Engineer: The site on this SCP2 domain-containing protein from Betaproteobacteria mixes greasy side chains with lysines and exposed loop backbone. A binder has to cover the hydrophobic surface without leaving polar groups buried and unpaired.

The target sequence is: MRTDESTWRQVLAAMPAGDVEVSEALAVAFVGSDDFKAKSGSAWLWWPGGPGRPARRCDWNGFFPADWGMLMVMSEAALETVCAEGDSCMAGLVRRGKIMPFLLQQRDALEAAGILDFIEALELATPKH

The starting minibinder, 80 residues long, is: MSREVRLSEAEARRLAEARRRREGRSEPPLPPSDDDPFSVVFTITPDGRSYITPEGPLSKEAQRILRELMLMMIERARRR

Predicted structure:
């Protein structure tokens, strides 16, 4: 999946995130659905709790590094919609199944990593643990 | 309130294997290794959304199994 880096950085900068930097930030990873099926491609990583809330594209090899807290698998159409309309459409795309979120860590770790505000903005339930 | 259903590693492995057999494809098997047990939590919200959350360390074998389950969920959502 291809996307304009500056557009994606603008979308991520508008996403809800806590105001506090955390010592053990985890990434929210965005992977296109075709790349996910192929088990390779690109991933966009965003650390809402990291210094400056960095975002980076990396090559993806089909595995989930230990610093990934959450995975968002997106169709190409969903990615285009988010890039065109901004962050506000993301919860609706999740609700319609066009973006599939997966929590890769337990709630305590996601909260400590500064990801919980993002999860709540997507209107997702979290497991009790 | 959301409903949670736990799958043991053995159950998750059987589902992933059944999916691969149904599709008539195989990936190269991972080398045999000591498996760390893990479970996943399916969360089903009152509005019918669902997602998978692992409850343990993500060994490479666990990640392969989880990836197959995620593919099943993605393909199901695309048909809706």
């Amino acid at each position: 999946m291809r996307t304009d880096e500056s557009t994606w950085r603008q979308v991520l900068a508008a996403m809800p995130a806590g105001d506090v930097e955390v010592s053990e930030a985890l990434a929210v990873a965005f992977v296109g659905s075709d790349d996910f099926k192929a088990k390779s491609g690109s991933a966009w990583l965003w650390w809402p709790g990291g210094p400056g809330r960095p975002a980076r594209r990396c090559d993806w090899n089909g595995f989930f590094p230990a610093d990934w807290g959450m995975l968002m698998v997106m169709s190409e159409a969903a990615l285009e919609t988010v890039c065109a309309e901004g962050d506000s459409c993301m919860a609706g795309l999740v609700r319609r199944g066009k973006i599939m979120p997966f929590l890769l860590q337990q709630r305590d770790a996601l909260e400590a990593a500064g990801i919980l505000d993002f999860i709540e903005a997507l209107e997702l339930a979290t497991p009790k643990h | 309130m959301s409903r949670e259903v736990r799958l043991s590693e053995a159950e998750a492995r059987r589902l992933a294997e059944a999916r691969r057999r149904r599709e008539g494809r195989s990936e190269p098997p991972l080398p045999p290794s000591d498996d760390d047990p893990f479970s996943v939590v399916f969360t089903i919200t009152p509005d019918g959304r669902s997602y998978i959350t692992p409850e343990g360390p993500l060994s490479k074998e666990a990640q392969r199994i989880l990836r197959e389950l995620m593919l099943m969920m993605i393909e199901r959502a695309r048909r809706r």

Analyst: Every structure and outcome here is a computed prediction, not a laboratory measurement. The binder's second helix lies across target F36, F63, F64, M100 and F102, while its third strand meets target L103, L104 and the stretch from E123 to P127. Each step makes replacements in the binder and is compared with the current lead.

Engineer: Is the R67→P variant predicted to be the better binder here?

Analyst: No, it is predicted to be far worse. In the second helix, R67 rests against target F36, K39 and G62 and hydrogen-bonds to the G62 backbone. With proline, the binder has no reliable placement. Proline cannot donate that bond and probably distorts the helix too.

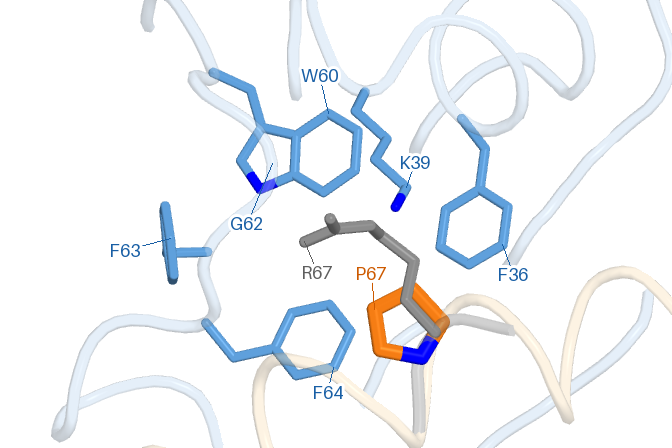
R67→P, with the old side chain gray, the new one orange, and target residues including F36, K39 and G62 blue. The close-ups each come from a single predicted structure, whose polar contacts are dashed; the description keeps to bonds found in a majority of the models.

Engineer: Does E4→F weaken or strengthen binding to the target?

Analyst: It strengthens predicted binding, and this variant becomes the current lead. Neither glutamate nor phenylalanine at this first-strand position keeps a steady hold on the target, so the contacts don't explain the gain.

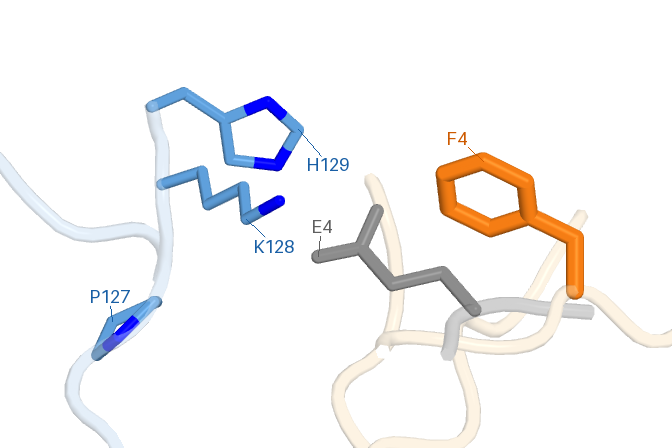
E4→F, shown with target P127, K128 and H129.

Engineer: Should I expect Y51→T to leave binding intact, or change it?

Analyst: Expect a large change for the worse. In the third strand, Y51 lies against target P101, L103 and L124 and hydrogen-bonds to the backbone of target A125. The variant cannot be placed with confidence. Threonine keeps a hydroxyl, but is probably too short to cover that patch or reach the backbone.

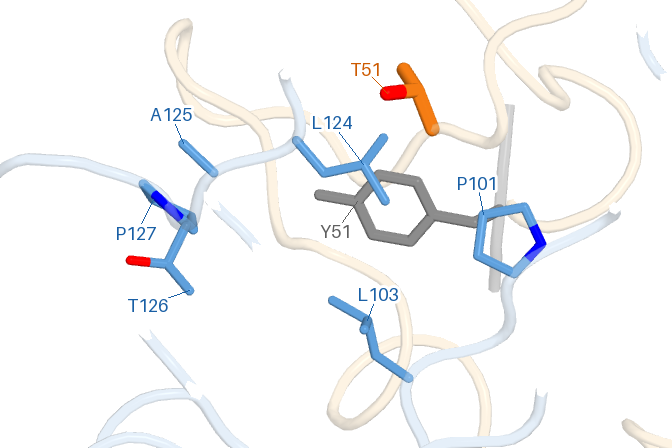
Y51→T, shown with target P101, L103, L124 and A125.

Engineer: Would you keep the R78→E variant or drop it?

Analyst: Either way; predicted binding hardly shifts, so the current lead keeps R78. Glutamate at this end of the second helix turns a like-charge encounter with target K37 into a salt bridge. However, hydrogen bonds from binder R49 to target L122 and binder E55 to target Q106 disappear, which may offset the benefit.

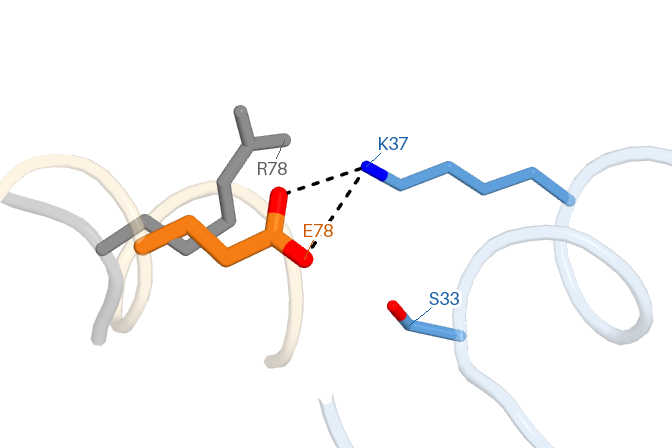
R78→E, shown with target S33 and K37.

Engineer: Is K60→I + I74→F predicted to give a better binder?

Analyst: No, a worse one in the prediction. Both sit in the second helix. Position 60 touches target F63 with either side chain. At 74, phenylalanine keeps target V73 and M100 but trades F36 and F102 for S33 and S75. The binder shifts, and its A77 leaves target M100. The ring may be too bulky, though this step doesn't separate the two replacements.

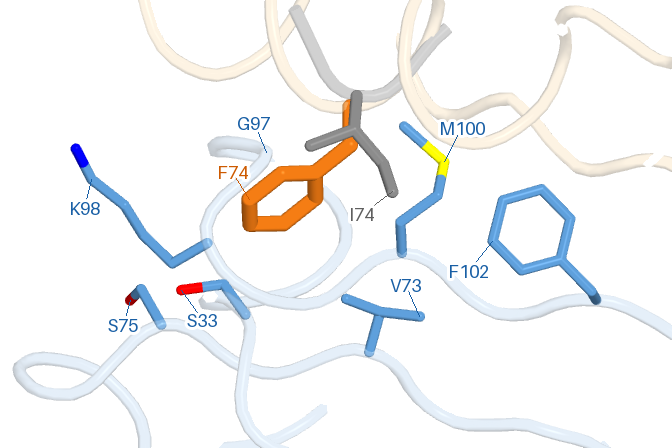
I74→F, shown with target S33, V73, S75, M100 and F102.

Engineer: Does G56→I strengthen binding or weaken it?

Analyst: It sharply weakens predicted binding, leaving no dependable bound arrangement. G56 sits in a binder loop and only grazes target Q106, so lost contact explains little. The loop may need a backbone shape that glycine allows and branched isoleucine resists.

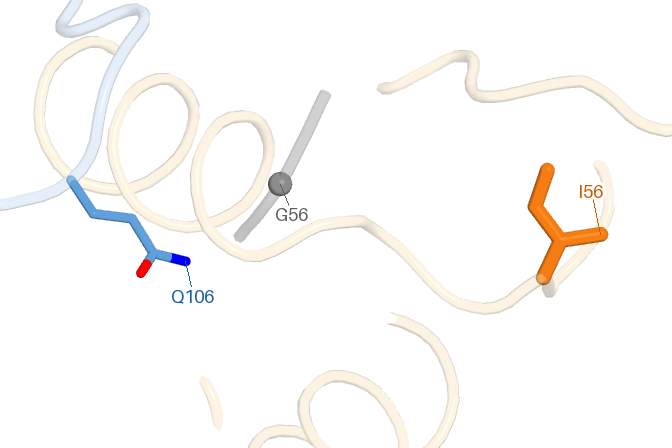
G56→I, with the variant laid onto the earlier design's pose beside target Q106.

Engineer: Should I expect P54→V to change binding?

Analyst: Yes, expect it to worsen. Both residues touch target L104 from the third strand, and valine adds a backbone-to-backbone hydrogen bond with target L103. Binder Y51 gains packing with target A125 but loses L103, and while binder R78 gains a bond to target S33, binder E55 loses its bond to target Q106. Proline's rigidity may be worth more than the added bonds.

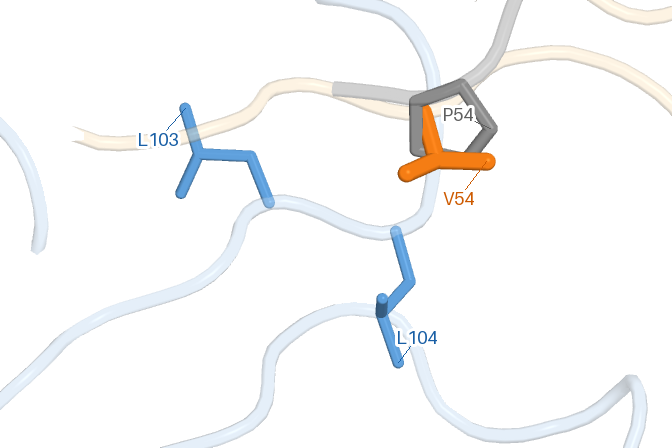
P54→V, shown with target L103 and L104.

Engineer: Would you keep or drop R67→L?

Analyst: Drop it; predicted binding suffers. Leucine keeps arginine's neighbours, adds target W60 and removes the positive charge beside target K39. But it cannot hydrogen-bond to the backbone of target G62, and the binder shifts, with its M73 losing target M100. Since leucine suits a helix, this suggests that arginine's polar tip helps position the binder.

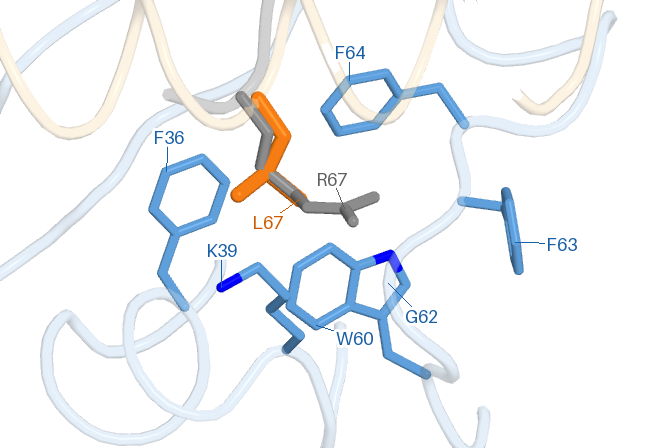
R67→L, shown with target F36, K39, W60, G62 and F64.

Engineer: Is the Y51→T + I74→V variant predicted to bind better?

Analyst: No, it is predicted to be far worse, with no trustworthy placement. In the current lead, Y51 covers target P101, L103 and L124, and I74 meets target F36, V73, M100 and F102. Y51→T does similar damage alone, so this step says little about valine.

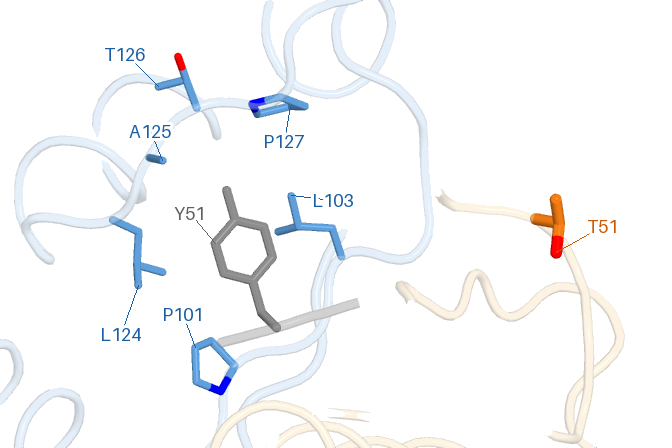
Y51→T, with the variant laid onto the earlier design's pose near target P101, L103, L124 and A125.

Engineer: Does R19→Y weaken or strengthen binding?

Analyst: It strengthens modelled binding and joins F4 in the current lead. Position 19, in the first helix, has no lasting target contact before or after. Elsewhere, binder F4 now settles against target A125, T126 and P127, while some contacts vanish, including the salt bridge from binder E68 to target K39. The benefit may be indirect, through how the binder presents its first strand.

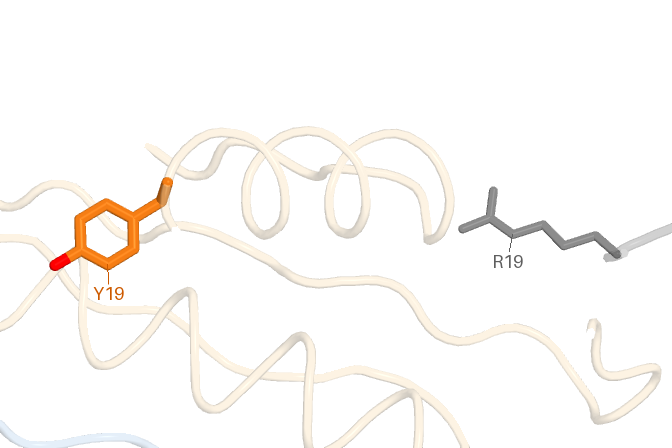
R19→Y, with the old binder laid onto the new pose and no target residue close enough to draw.

Engineer: Should I expect R49→E to alter binding or leave it intact?

Analyst: Expect it to stay about intact; the current lead keeps R49. This third-strand arginine touches target V94 and R95 and bonds to the backbone of target E123. Glutamate still touches R95 and bonds to its backbone instead. With gains and losses elsewhere too, it looks like an even exchange despite the reversed charge.

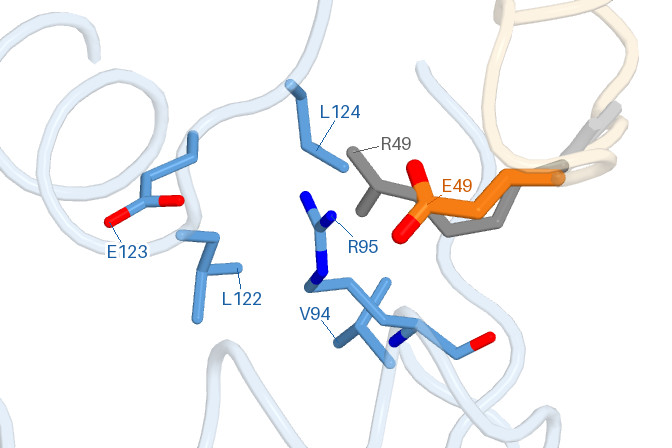
R49→E, shown with target V94, R95 and E123.

Engineer: Is A77→L one to keep or to drop?

Analyst: Drop it; predicted binding suffers badly. A77, in the second helix, sits against target M100. Leucine keeps that contact and reaches target G97, while binder F4 loses target A125 and binder E27 loses its salt bridge to target K39. Other contacts form, so the size of the loss isn't well explained. Alanine may simply let the helix sit closer.

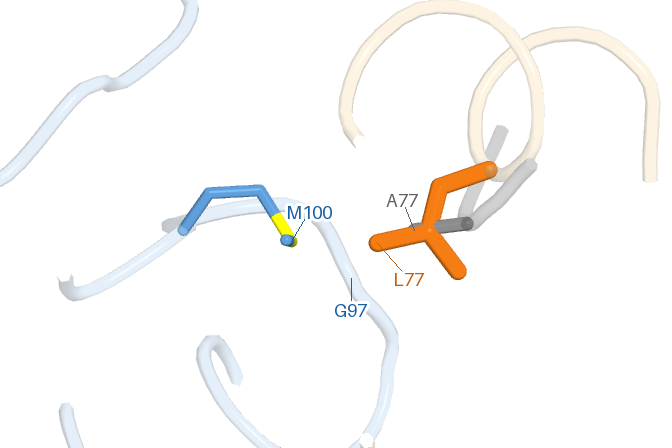
A77→L, shown with target G97 and M100.

Engineer: Is F4→S predicted to make the better binder?

Analyst: No, it is predicted to be worse. F4 covers target A125, T126 and P127, whereas serine makes no persistent contact. Binder V41 also loses target P127, and binder Y51 loses target L124, suggesting that the ring supports neighbouring contacts as well as its own.

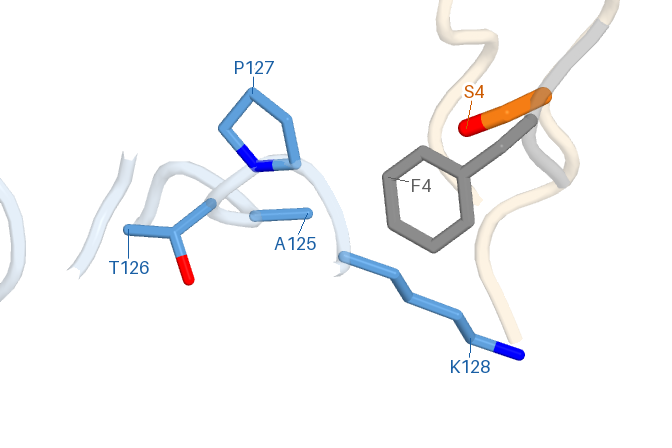
F4→S, shown with target A125, T126 and P127.

Engineer: Does E27→D weaken or strengthen binding?

Analyst: Neither; computed binding is steady, and the current lead retains E27. The shorter aspartate in this binder loop gives up the salt bridge to target K39. That pair apparently contributes little, as is common where water competes for the charges.

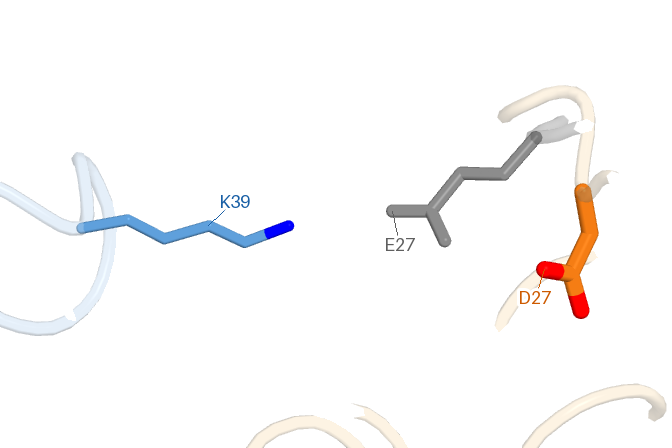
E27→D, shown with target K39.

Engineer: Should I expect I52→L + I74→V to leave binding intact, or change it?

Analyst: Expect a change for the better, and both enter the current lead. In the third strand, L52 touches target F102 as isoleucine does. The smaller V74 releases target F36 but keeps V73, M100 and F102. Binder R64 and R67 gain contact with target F63, and binder E68 takes over from E27 in pairing with target K39. The helix may seat more comfortably, but neither replacement can take the credit alone.

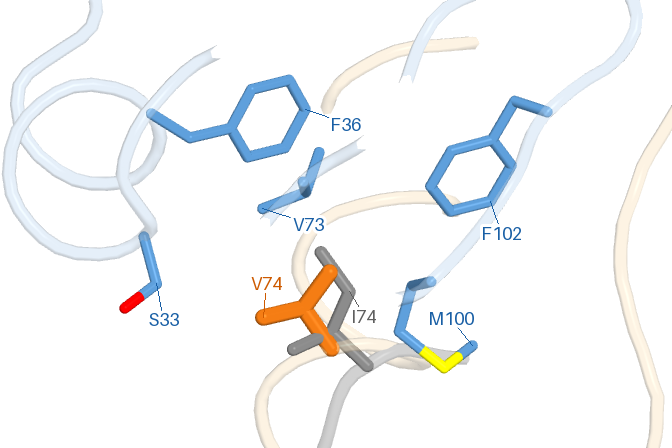
I74→V, shown with target F36, V73, M100 and F102.

Engineer: Would you keep the F4→M variant or drop it?

Analyst: Drop it; predicted binding falls steeply. F4 lies against target T126 and P127, while methionine holds only P127. Binder R67 also trades target F63 for F36. A flat ring probably fits against proline better than a flexible chain does, so hydrophobicity alone seems insufficient.

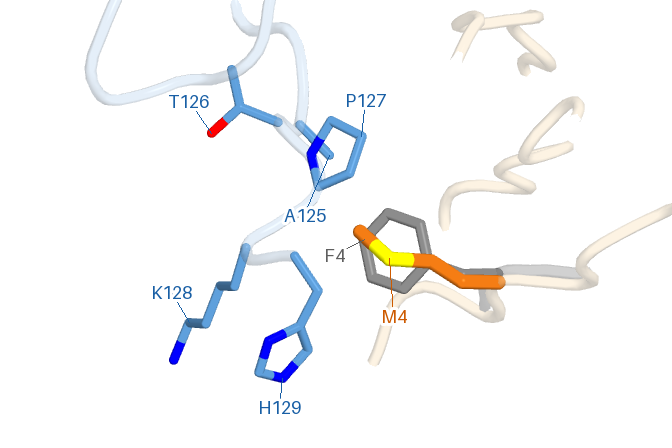
F4→M, shown with target A125, T126 and P127.

Engineer: Which design comes out best overall?

Analyst: The one carrying E4→F + R19→Y + I52→L + I74→V. It is predicted to bind far better than the start, with a confidently modelled interface.

Its sequence is: MSRFVRLSEAEARRLAEAYRRREGRSEPPLPPSDDDPFSVVFTITPDGRSYLTPEGPLSKEAQRILRELMLMMVERARRR

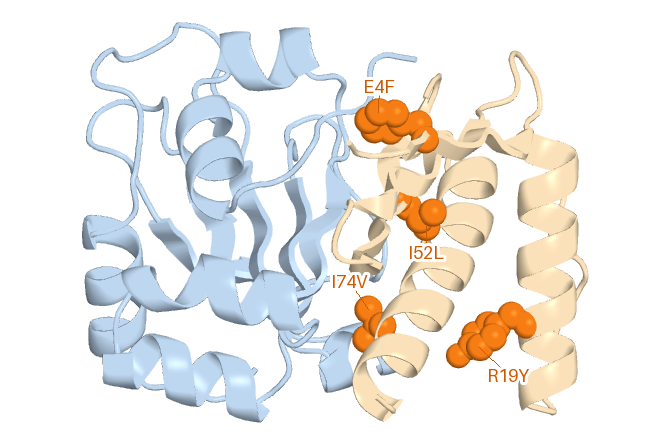
The whole final complex, with the target pale blue, the binder pale orange and the side chains that differ from the start as orange spheres.

Engineer: What does this target want from a binder?

Analyst: The predictions favor a helix with a closely fitted hydrophobic face. Binder M70, L71, M73, V74 and A77 together cover target F36, V73, M100 and F102, though the first three are never varied. Alanine is favored at 77, and valine at 74 when paired with leucine at 52.

They also favor side chains that combine packing with a hydrogen bond to the target's backbone, as binder Y51 does at target A125 and binder R67 at target G62. Binder position 4 does best with an aromatic ring against target P127. Binder P54, G56 and Y19 are preferred too, possibly for the shape they give the fold.

The predictions disfavor extra bulk at binder positions 56 and 77, loss of the rings at 4 and 51, and proline or leucine at 67. Changing charged residues at 27, 49 or 78 makes little difference, so fit and backbone hydrogen bonding appear to matter more here than an added salt bridge.